The target is a MarR family winged helix-turn-helix transcriptional regulator from Sporosarcina.

Target sequence: MSNNSTKNVLDLMRVHYTALRSLAEQLWGDEKDIPITISEWYILSSIQDGNDTITKICSKYDMSRQAAHKFIKGLEGKGIVSSTLSTERKGKKVISLTELGIDCYTETVVLKNKIDLQISERLGKDNFQRLIDLLDREWI

Starting nanobody, with both chains numbered sequentially: EVQLVESGGGLVQAGESLRLSCAASGSEFPIQVFGWYRQPPGKQREGVAAIFSDGSAIYAESVKGRFAISKANAKNTVYLQMNSLRPEDTAVYYCKVIEYTNYYWGQGTQVTVSS

Folding the sequences together gives this model.
């Protein structure tokens, strides 16, 4: 891999995302026996936000229907989500969190904060806060 | 360190309602998540409902439509309104809060629903 990419935003974001994904999945494995990936964390987040159908999940995360089906089936197999047909919405498949799913989703909140704390300790509180402020702005 | 005081449990008949409350004190950071869990007799503790700082809530399928979670931010207090109670809702109910990188549990309050 070339090292020429460290100076621009696109390449820096890829490097840091890769490292943060690995840390998130490590922290998850330390706390839970049931493995879930960071992609599955975002599926749980989508359901919490009210995006409870394949169509809504695809729209939120710009993913294919095939990919969303795969993630949902994986989560169903783990007992984290369930699917039912909604009579109120013309038999659309509605996805909801199980009791285990609520526990799993709330754990991701704690782990994201642990990641933030680690970054803040490395960069310093003022630098971390400025990083968050800049990331939270519109860039494009 | 956050301390939690739960109240509102008791013995009721099927079809009746109860309202649980949980007051949090001693937090250094805003509480991001208030949650209710329950442990039925002889079973593992299971998630019931959670409410987030933006006011959004999630519910387990088994209680959706019957239970309502709410919070009073000025009091750092979470409530669980439990309507149309069934014998299957019999459990010790626990409050859980997430404060930054930590979570804390209450001592639990018994809810018993007789037929």
């Amino acid at each position: 891999m070339s090292n020429n990419s460290t100076k621009n935003v696109l390449d820096l974001m890829r490097v840091h995302y890769t490292a943060l994904r690995s840390l998130a999945e490590q922290l998850w494995g330390d706390e839970k026996d049931i493995p879930i990936t960071i992609s599955e964390w975002y599926i749980l987040s989508s359901i919490q936000d009210g995006n409870d159908t394949i169509t809504k999940i695809c729209s939120k995360y710009d993913m294919s229907r095939q990919a969303a089906h795969k993630f949902i089936k994986g989560l169903e197999g783990k007992g984290i989500v369930s699917s039912t047909l909604s009579t109120e919405r013309k038999g659309k498949k509605v996805i909801s969190l199980t009791e285990l799913g609520i526990d799993c989703y709330t754990e991701t909140v704690v782990l994201k904060n642990k990641i933030d704390l680690q970054i803040s300790e490395r960069l310093g509180k003022d630098n971390f806060q400025r990083l968050i402020d800049l990331l939270d702005r519109e860039w494009i | 360190e956050v301390q939690l005081v739960e109240s509102g449990g008791g013995l009721v008949q099927a079809g009746e309602s109860l309202r649980l409350s949980c007051a949090a004190s001693g937090s250094e950071f805003p509480i991001q998540v208030f949650g209710w869990y329950r442990q039925p007799p002889g079973k593992q503790r299971e998630g019931v409902a959670a409410i987030f700082s933006d006011g959004s809530a999630i519910y387990a399928e088994s209680v959706k439509g019957r239970f309502a979670i709410s919070k009073a931010n000025a009091k750092n207090t979470v409530y669980l309104q439990m309507n149309s109670l069934r014998p299957e809702d019999t459990a010790v109910y626990y409050c859980k809060v997430i404060e930054y990188t930590n979570y804390y549990w209450g001592q639990g309050t018994q809810v018993t629903v007789s037929s």

Every structure and outcome below is computed by models, and no experiment has checked any of them.

## Trial 1: Tyr100Phe

The template, here the starting nanobody, carries Tyr100 in CDR3. Its backbone hydrogen-bonds to target Asn113, and its ring packs against Asn113 and Leu117. The edit Tyr100Phe removes only the hydroxyl. Does that matter?

Prediction: binding is essentially unchanged, and the template stays as it is. Phe100 keeps the same backbone hydrogen bond and the same packing. The likely reason is that the ring matters here more than the hydroxyl, which has no contact of its own.

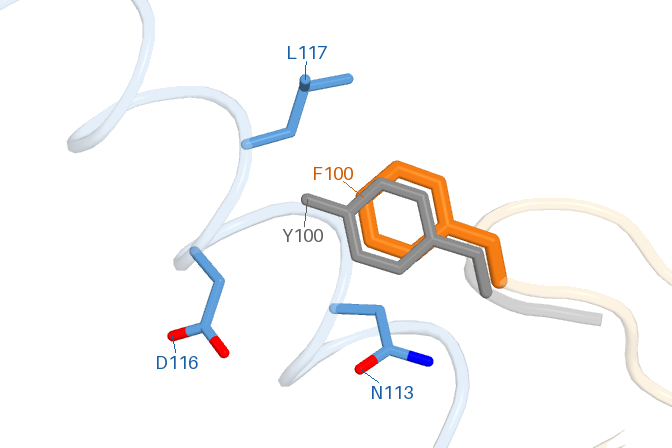
Tyr100Phe, with the old side chain in gray, the new one in orange and target residues Asn113, Asp116 and Leu117 in blue. These views use one predicted model apiece and draw its polar contacts as dashes; the description keeps to bonds found in a majority of the models.

## Trial 2: Lys96Ser

Lys96, also in CDR3, makes only marginal contact with target Asp103 and Thr106. Lys96Ser swaps a long, positively charged side chain for a small, neutral one. What does the template gain or lose?

Prediction: the modelled interaction gets stronger, and Ser96 joins the template. Ser96 itself has no steady contact with the target. Elsewhere, binder Ile58 now packs on target Leu97, Glu61 pairs with Leu97 backbone to backbone, and Tyr103 hydrogen-bonds to the backbone of Thr106, while Tyr37 loses its hydrogen bond to Asp103. Little was lost with Lys96, but these contacts don't show why its removal helps.

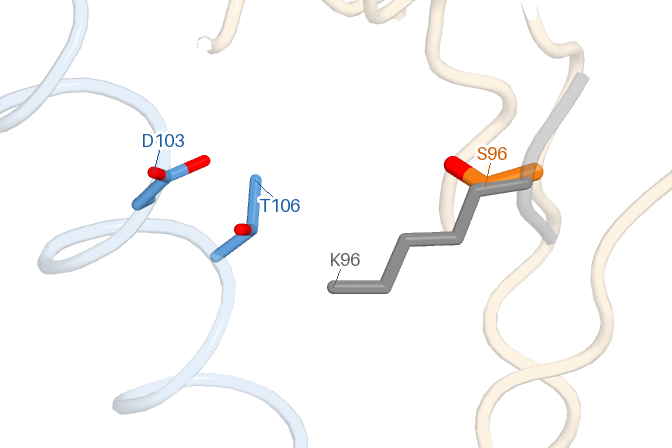
Lys96Ser, drawn with target residues Asp103 and Thr106.

## Trial 3: Phe52Val and Tyr103Phe

Two edits arrive together. Phe52, in CDR2, packs on target Gln48 and Tyr105. Tyr103, in CDR3, packs on Thr106, Glu107 and Val110, and its side chain hydrogen-bonds to Thr106 and to the backbone of Thr106 and Glu107. Phe52Val shrinks the first side chain; Tyr103Phe strips the hydroxyl from the second. How does the pair compare with the template?

Prediction: the pair underperforms in silico and is not kept. Val52 still reaches Gln48 but not Tyr105, and Phe103 keeps its packing without the hydrogen bonds. Binder Ser56 also loses its hydrogen bond to Gln48. Lost aromatic surface and lost polarity could both contribute; the trial can't separate them.

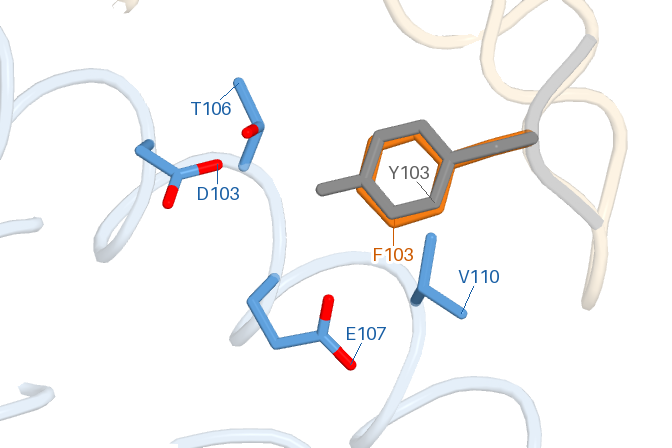
Tyr103Phe, drawn with target residues Asp103, Thr106, Glu107 and Val110.

## Trial 4: Tyr100His and Thr101Asp

Tyr100 is as described in trial 1. Its CDR3 neighbor Thr101 packs on target Asn113 and Lys114. Tyr100His brings a smaller, more polar ring, and Thr101Asp a negative charge close to a lysine. Does the pair help?

Prediction: binding is greatly reduced, and the template stands. The model doesn't settle on a reliable placement, so there are no new contacts to read. An acid near Lys114 might look attractive, but charge attraction evidently doesn't rescue this pair. Which edit does the harm is unknown.

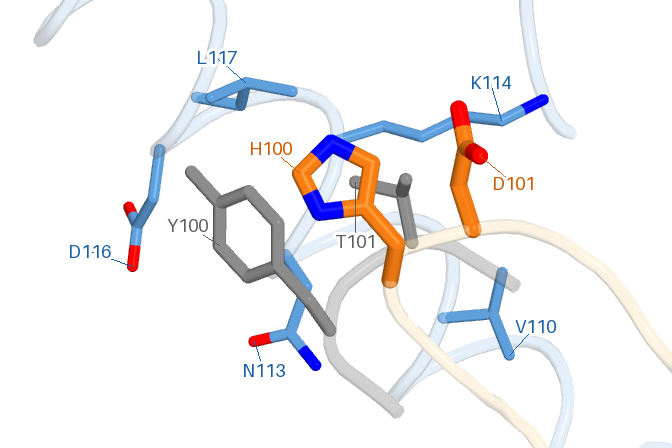
Tyr100His and Thr101Asp, drawn with target residues Val110, Asn113, Lys114, Asp116 and Leu117.

## Trial 5: Thr101Lys

Now Thr101 changes alone, from its place against target Asn113 and Lys114. Thr101Lys introduces a long side chain with a positive charge. Is it tolerated?

Prediction: no; the modelled interaction gets much weaker, and Thr101 remains. The binding pose is too uncertain to give contacts. A plausible reason is that the added length and positive charge sit poorly beside target Lys114.

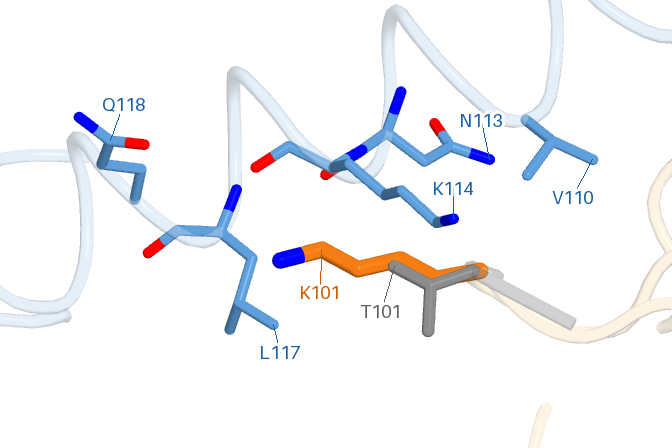
Thr101Lys, laid onto the earlier design's pose, with target residues Val110, Asn113, Lys114, Leu117 and Gln118.

## Trial 6: Tyr59Phe and Tyr100Lys

Tyr59, in CDR2, only grazes target Leu97 and Ile102. Tyr100 holds Asn113 through its backbone and packs on Asn113 and Leu117. Tyr59Phe removes a hydroxyl; Tyr100Lys replaces a ring with a flexible charged chain. What follows?

Prediction: the pair falls far below the template and is dropped. No trustworthy pose emerges. Losing the aromatic ring at position 100 may be the heavier blow, since Tyr59 had little contact to lose, but the trial doesn't isolate it.

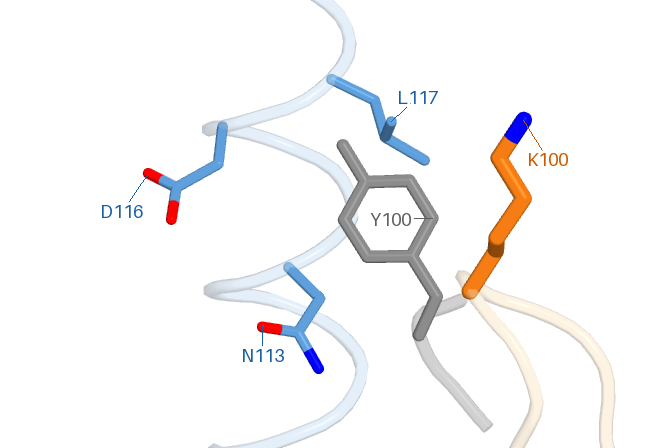
Tyr100Lys, drawn with target residues Asn113, Asp116 and Leu117.

## Trial 7: Val33Ile

Val33, in CDR1, lightly touches target Thr106 and Val109. Val33Ile adds a single carbon to a greasy side chain. Does the extra bulk improve the fit?

Prediction: binding is reduced, and Val33 stays. Ile33 does pack more firmly on Thr106 and Val109, and binder Tyr103 gains a hydrogen bond to Glu107. However, Ile58 loses Leu97 and Ile98 loses Val109. Perhaps the larger side chain disturbs its neighbors by more than it gains.

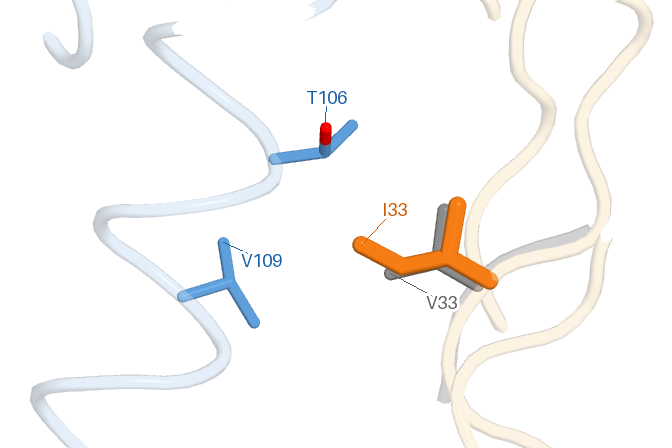
Val33Ile, drawn with target residues Thr106 and Val109.

## Trial 8: Ile98Tyr and Thr101Trp

Both positions are in CDR3. Ile98 packs on target Thr106, Val109 and Val110, and Thr101 on Asn113 and Lys114. Ile98Tyr and Thr101Trp each put a large aromatic where a smaller side chain was. Can the interface take them?

Prediction: apparently not; the pair is much worse than the template, which is retained. The model offers no dependable arrangement of the complex. Excess size is a reasonable suspect, though the blame can't be divided here.

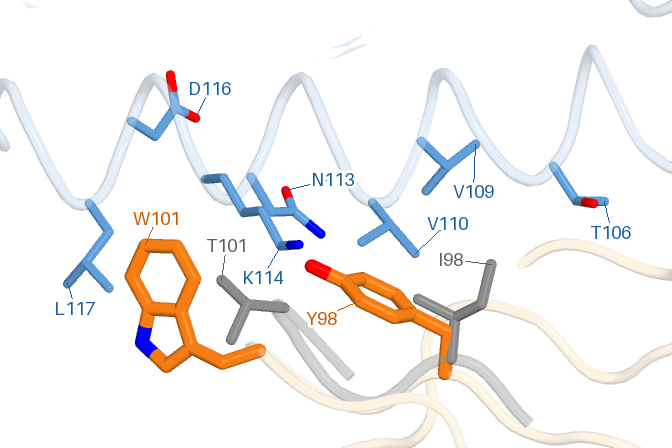
Ile98Tyr and Thr101Trp, laid onto the earlier design's pose, with target residues Thr106, Val109, Val110, Asn113, Lys114, Asp116 and Leu117.

## Trial 9: Phe52Arg and Ile58Glu

In CDR2, Phe52 packs on target Gln48 and Tyr105, while Ile58 packs on Gln48, Leu97, Ile102 and Tyr105. Phe52Arg and Ile58Glu replace two hydrophobic side chains with opposite charges. How does the template respond?

Prediction: binding drops sharply, and neither edit is carried forward. The pose is left unresolved. Charged groups probably suit this largely hydrophobic patch badly, but the two effects remain tangled.

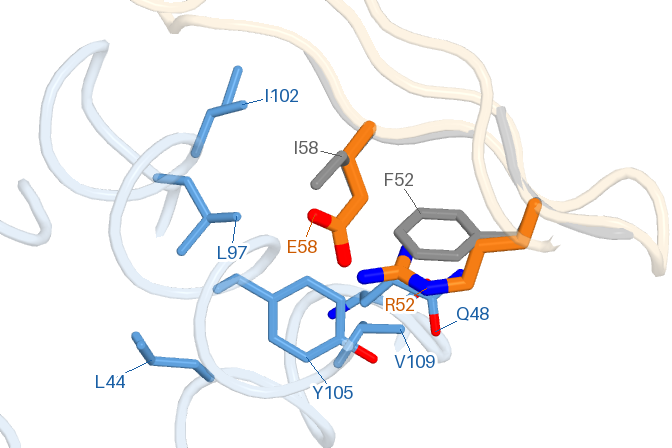
Phe52Arg and Ile58Glu, laid onto the earlier design's pose, with target residues Leu44, Gln48, Leu97, Ile102, Tyr105 and Val109.

## Trial 10: Ser56Lys and Thr101Asn

Ser56, in CDR2, hydrogen-bonds to target Gln48. Thr101, in CDR3, packs on Asn113 and Lys114. Ser56Lys adds length and charge; Thr101Asn is a modest change to another polar side chain. Is the pair an advance?

Prediction: it is a large step backward, so the template is untouched. Without a confident model of the complex, the contacts explain nothing, and either edit could be responsible.

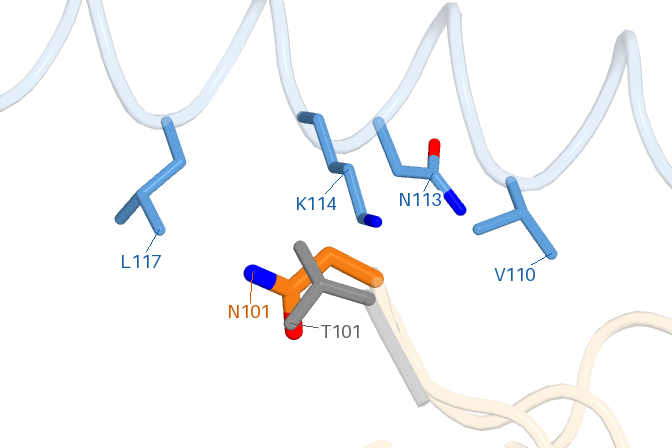
Thr101Asn, drawn with target residues Val110, Asn113, Lys114 and Leu117.

## Trial 11: Ser56Arg

Ser56 is edited by itself, with its hydrogen bond to target Gln48 at stake. Ser56Arg brings a long, positively charged side chain with more reach. Does reach pay?

Prediction: the edit underperforms the template and is set aside. Arg56 packs on Gln48 and Asp49 and hydrogen-bonds to the backbone of Asp49, but the bond to Gln48 goes, as does binder Tyr103's packing on Thr106. The local contacts look richer, so they don't readily explain the loss.

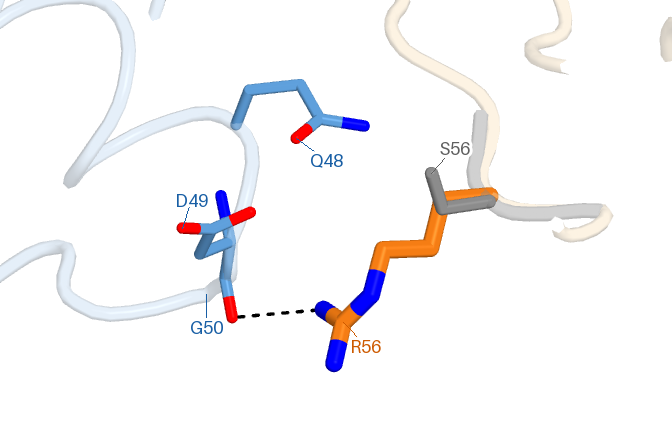
Ser56Arg, drawn with target residues Gln48, Asp49 and Gly50.

## Trial 12: Tyr100Ile and Thr101Glu

Tyr100 again offers its backbone bond to target Asn113 and its packing on Asn113 and Leu117; Thr101 lies against Asn113 and Lys114. Tyr100Ile keeps a hydrophobic side chain but removes the ring, and Thr101Glu adds a negative charge. Does this version hold?

Prediction: the modelled interaction is far weaker, and both original residues stay. Again no pose can be trusted. Loss of the ring may contribute, but so may the acid.

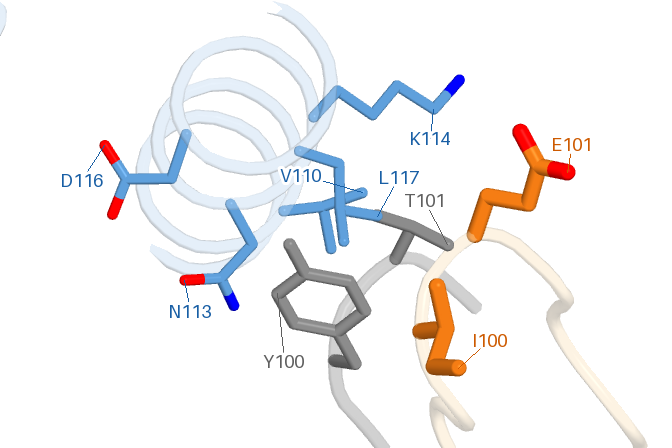
Tyr100Ile and Thr101Glu, drawn with target residues Val110, Asn113, Lys114, Asp116 and Leu117.

## Trial 13: Ile98Tyr

Ile98Tyr returns without a partner. The isoleucine packs on target Thr106, Val109 and Val110. What does the tyrosine do alone?

Prediction: binding is strongly reduced, and Ile98 is kept. Tyr98 packs only on Val110. Around it, Tyr37 trades its hydrogen bond to Thr106 for one to Asp103, Phe52 trades Gln48 for Val109, Tyr103 gains a bond to Glu107, and Tyr100 stops packing on Asn113. A bulkier, more polar side chain seems unsuited to this spot.

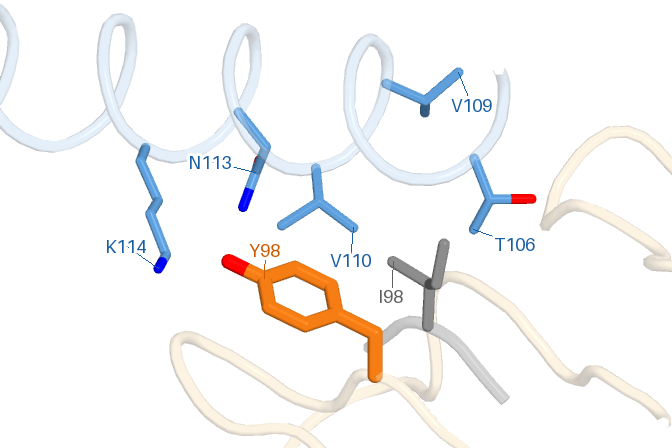
Ile98Tyr, drawn with target residues Thr106, Val109, Val110, Asn113 and Lys114.

## Trial 14: Phe52Trp and Tyr103Arg

Phe52 packs on target Gln48 and Tyr105. Tyr103 packs on Thr106, Glu107 and Val110 and makes side-chain hydrogen bonds to Thr106 and to the backbone of Thr106 and Glu107. Phe52Trp enlarges an aromatic; Tyr103Arg exchanges one for a positive charge. Better or worse than the template?

Prediction: the pair outperforms the template in silico, and both edits are carried forward. Trp52 keeps Gln48 and Tyr105 and adds Val109. Arg103 hydrogen-bonds to Thr106 and forms a salt bridge with Glu107. Wider aromatic packing and opposite charges both fit the gain, but their shares are unknown.

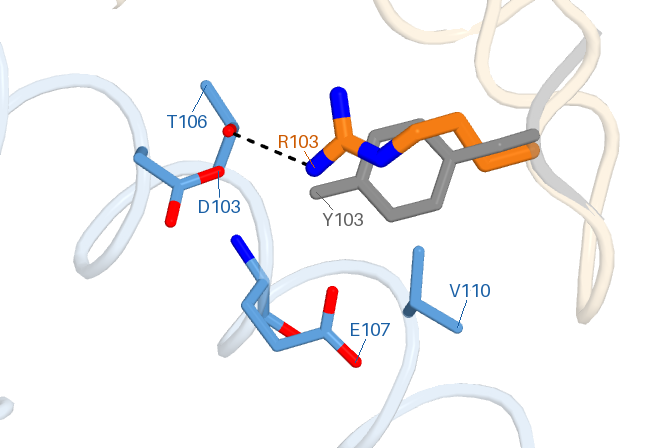
Tyr103Arg, drawn with target residues Asp103, Thr106, Glu107 and Val110.

## Trial 15: Ser96Arg

The template's Ser96 has no steady contact with the target. Ser96Arg puts a long, positive side chain back at this CDR3 position, now with Trp52 and Arg103 nearby in the design. What changes?

Prediction: binding is improved, and Arg96 enters the template. It hydrogen-bonds to Thr106 and forms a salt bridge with Glu107. Arg103 adds a salt bridge with Glu31 but gives up its bond to Thr106; Tyr37 regains Asp103, Trp52 reaches Thr106, and Thr101 loses Leu117. Charge pairing with Glu107 is the likely benefit.

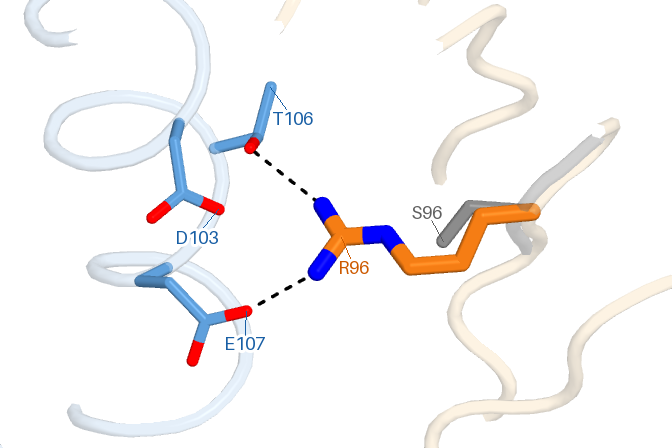
Ser96Arg, drawn with target residues Asp103, Thr106 and Glu107.

## Trial 16: Tyr100Asp and Arg103Pro

Tyr100 keeps its backbone bond to target Asn113 and its packing on Asn113 and Leu117. Arg103 forms salt bridges with Glu31 and Glu107 and packs on Glu107 and Val110, despite target Lys114 close by. Tyr100Asp and Arg103Pro replace both. Does the template survive the exchange?

Prediction: the pair is far worse, and the template holds. Asp100 retains the backbone bond but not the packing, and Pro103 touches only Val110. Thr101 regains Leu117, yet Tyr37 loses Asp103, Trp52 loses Thr106 and Ile58 loses Leu97. Missing salt bridges and a missing ring both fit the result; neither is isolated.

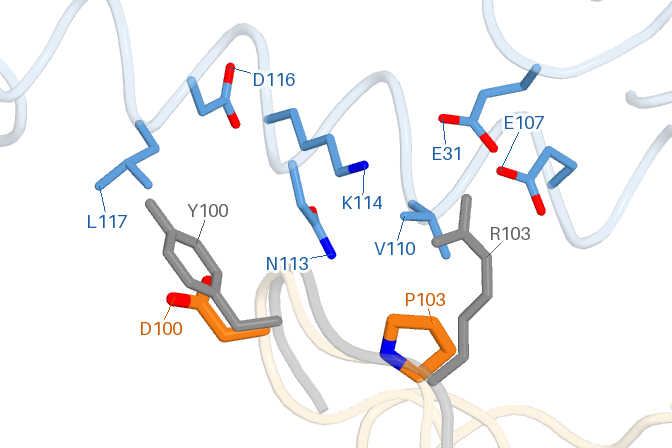
Tyr100Asp and Arg103Pro, drawn with target residues Glu31, Glu107, Val110, Asn113, Lys114, Asp116 and Leu117.

## The best design and what the target wants

The overall best is the template from trial 15, which differs from the start by Phe52Trp, Lys96Arg and Tyr103Arg. Its predicted binding is far better than the starting nanobody's.

Best design: EVQLVESGGGLVQAGESLRLSCAASGSEFPIQVFGWYRQPPGKQREGVAAIWSDGSAIYAESVKGRFAISKANAKNTVYLQMNSLRPEDTAVYYCRVIEYTNRYWGQGTQVTVSS

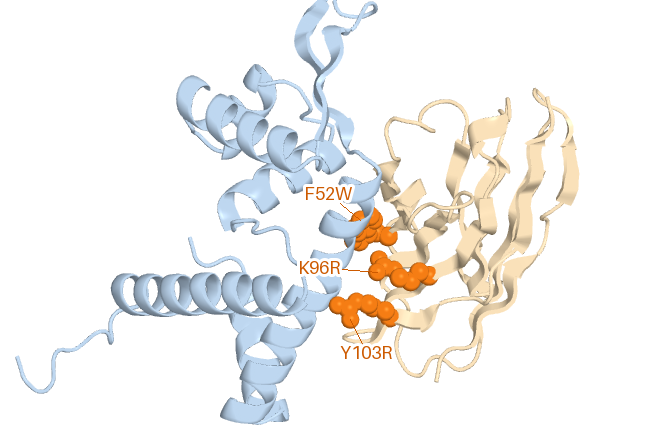
The whole final complex, with the target in pale blue, the binder in pale orange and the side chains that differ from the start as orange spheres.

The predictions favor a hydrophobic core flanked by positive charge. At binder position 52, a broad aromatic suits target Gln48, Tyr105 and Val109; Trp appears in a winning pair, Val and Arg in losing ones. Position 58 does well with Ile, and Glu failed there only alongside another edit. Positions 33 and 98 favor the existing Val and Ile: a slightly larger side chain at 33 and Tyr at 98 each lowered predicted binding alone.

Position 100 favors an aromatic ring against Asn113 and Leu117. Phe matches Tyr, while His, Lys, Ile and Asp all appear in losing pairs, so their individual costs are uncertain. Thr101 is best left alone: Lys fails by itself, and Asp, Glu, Asn and Trp fail in company. Ser56 is also worth keeping, since Arg is worse alone and Lys belongs to a losing pair.

Arginines at 96 and 103 can pair with the acids Glu107 and Glu31. The support is firmer for 96, tested singly, than for 103, which changed with 52. Positive charge at 96 isn't enough in itself, because Ser beat the original Lys before Arg beat Ser in a changed design. The things to avoid are charge in the hydrophobic patch, bulk at 98, and lysine at 101 beside target Lys114.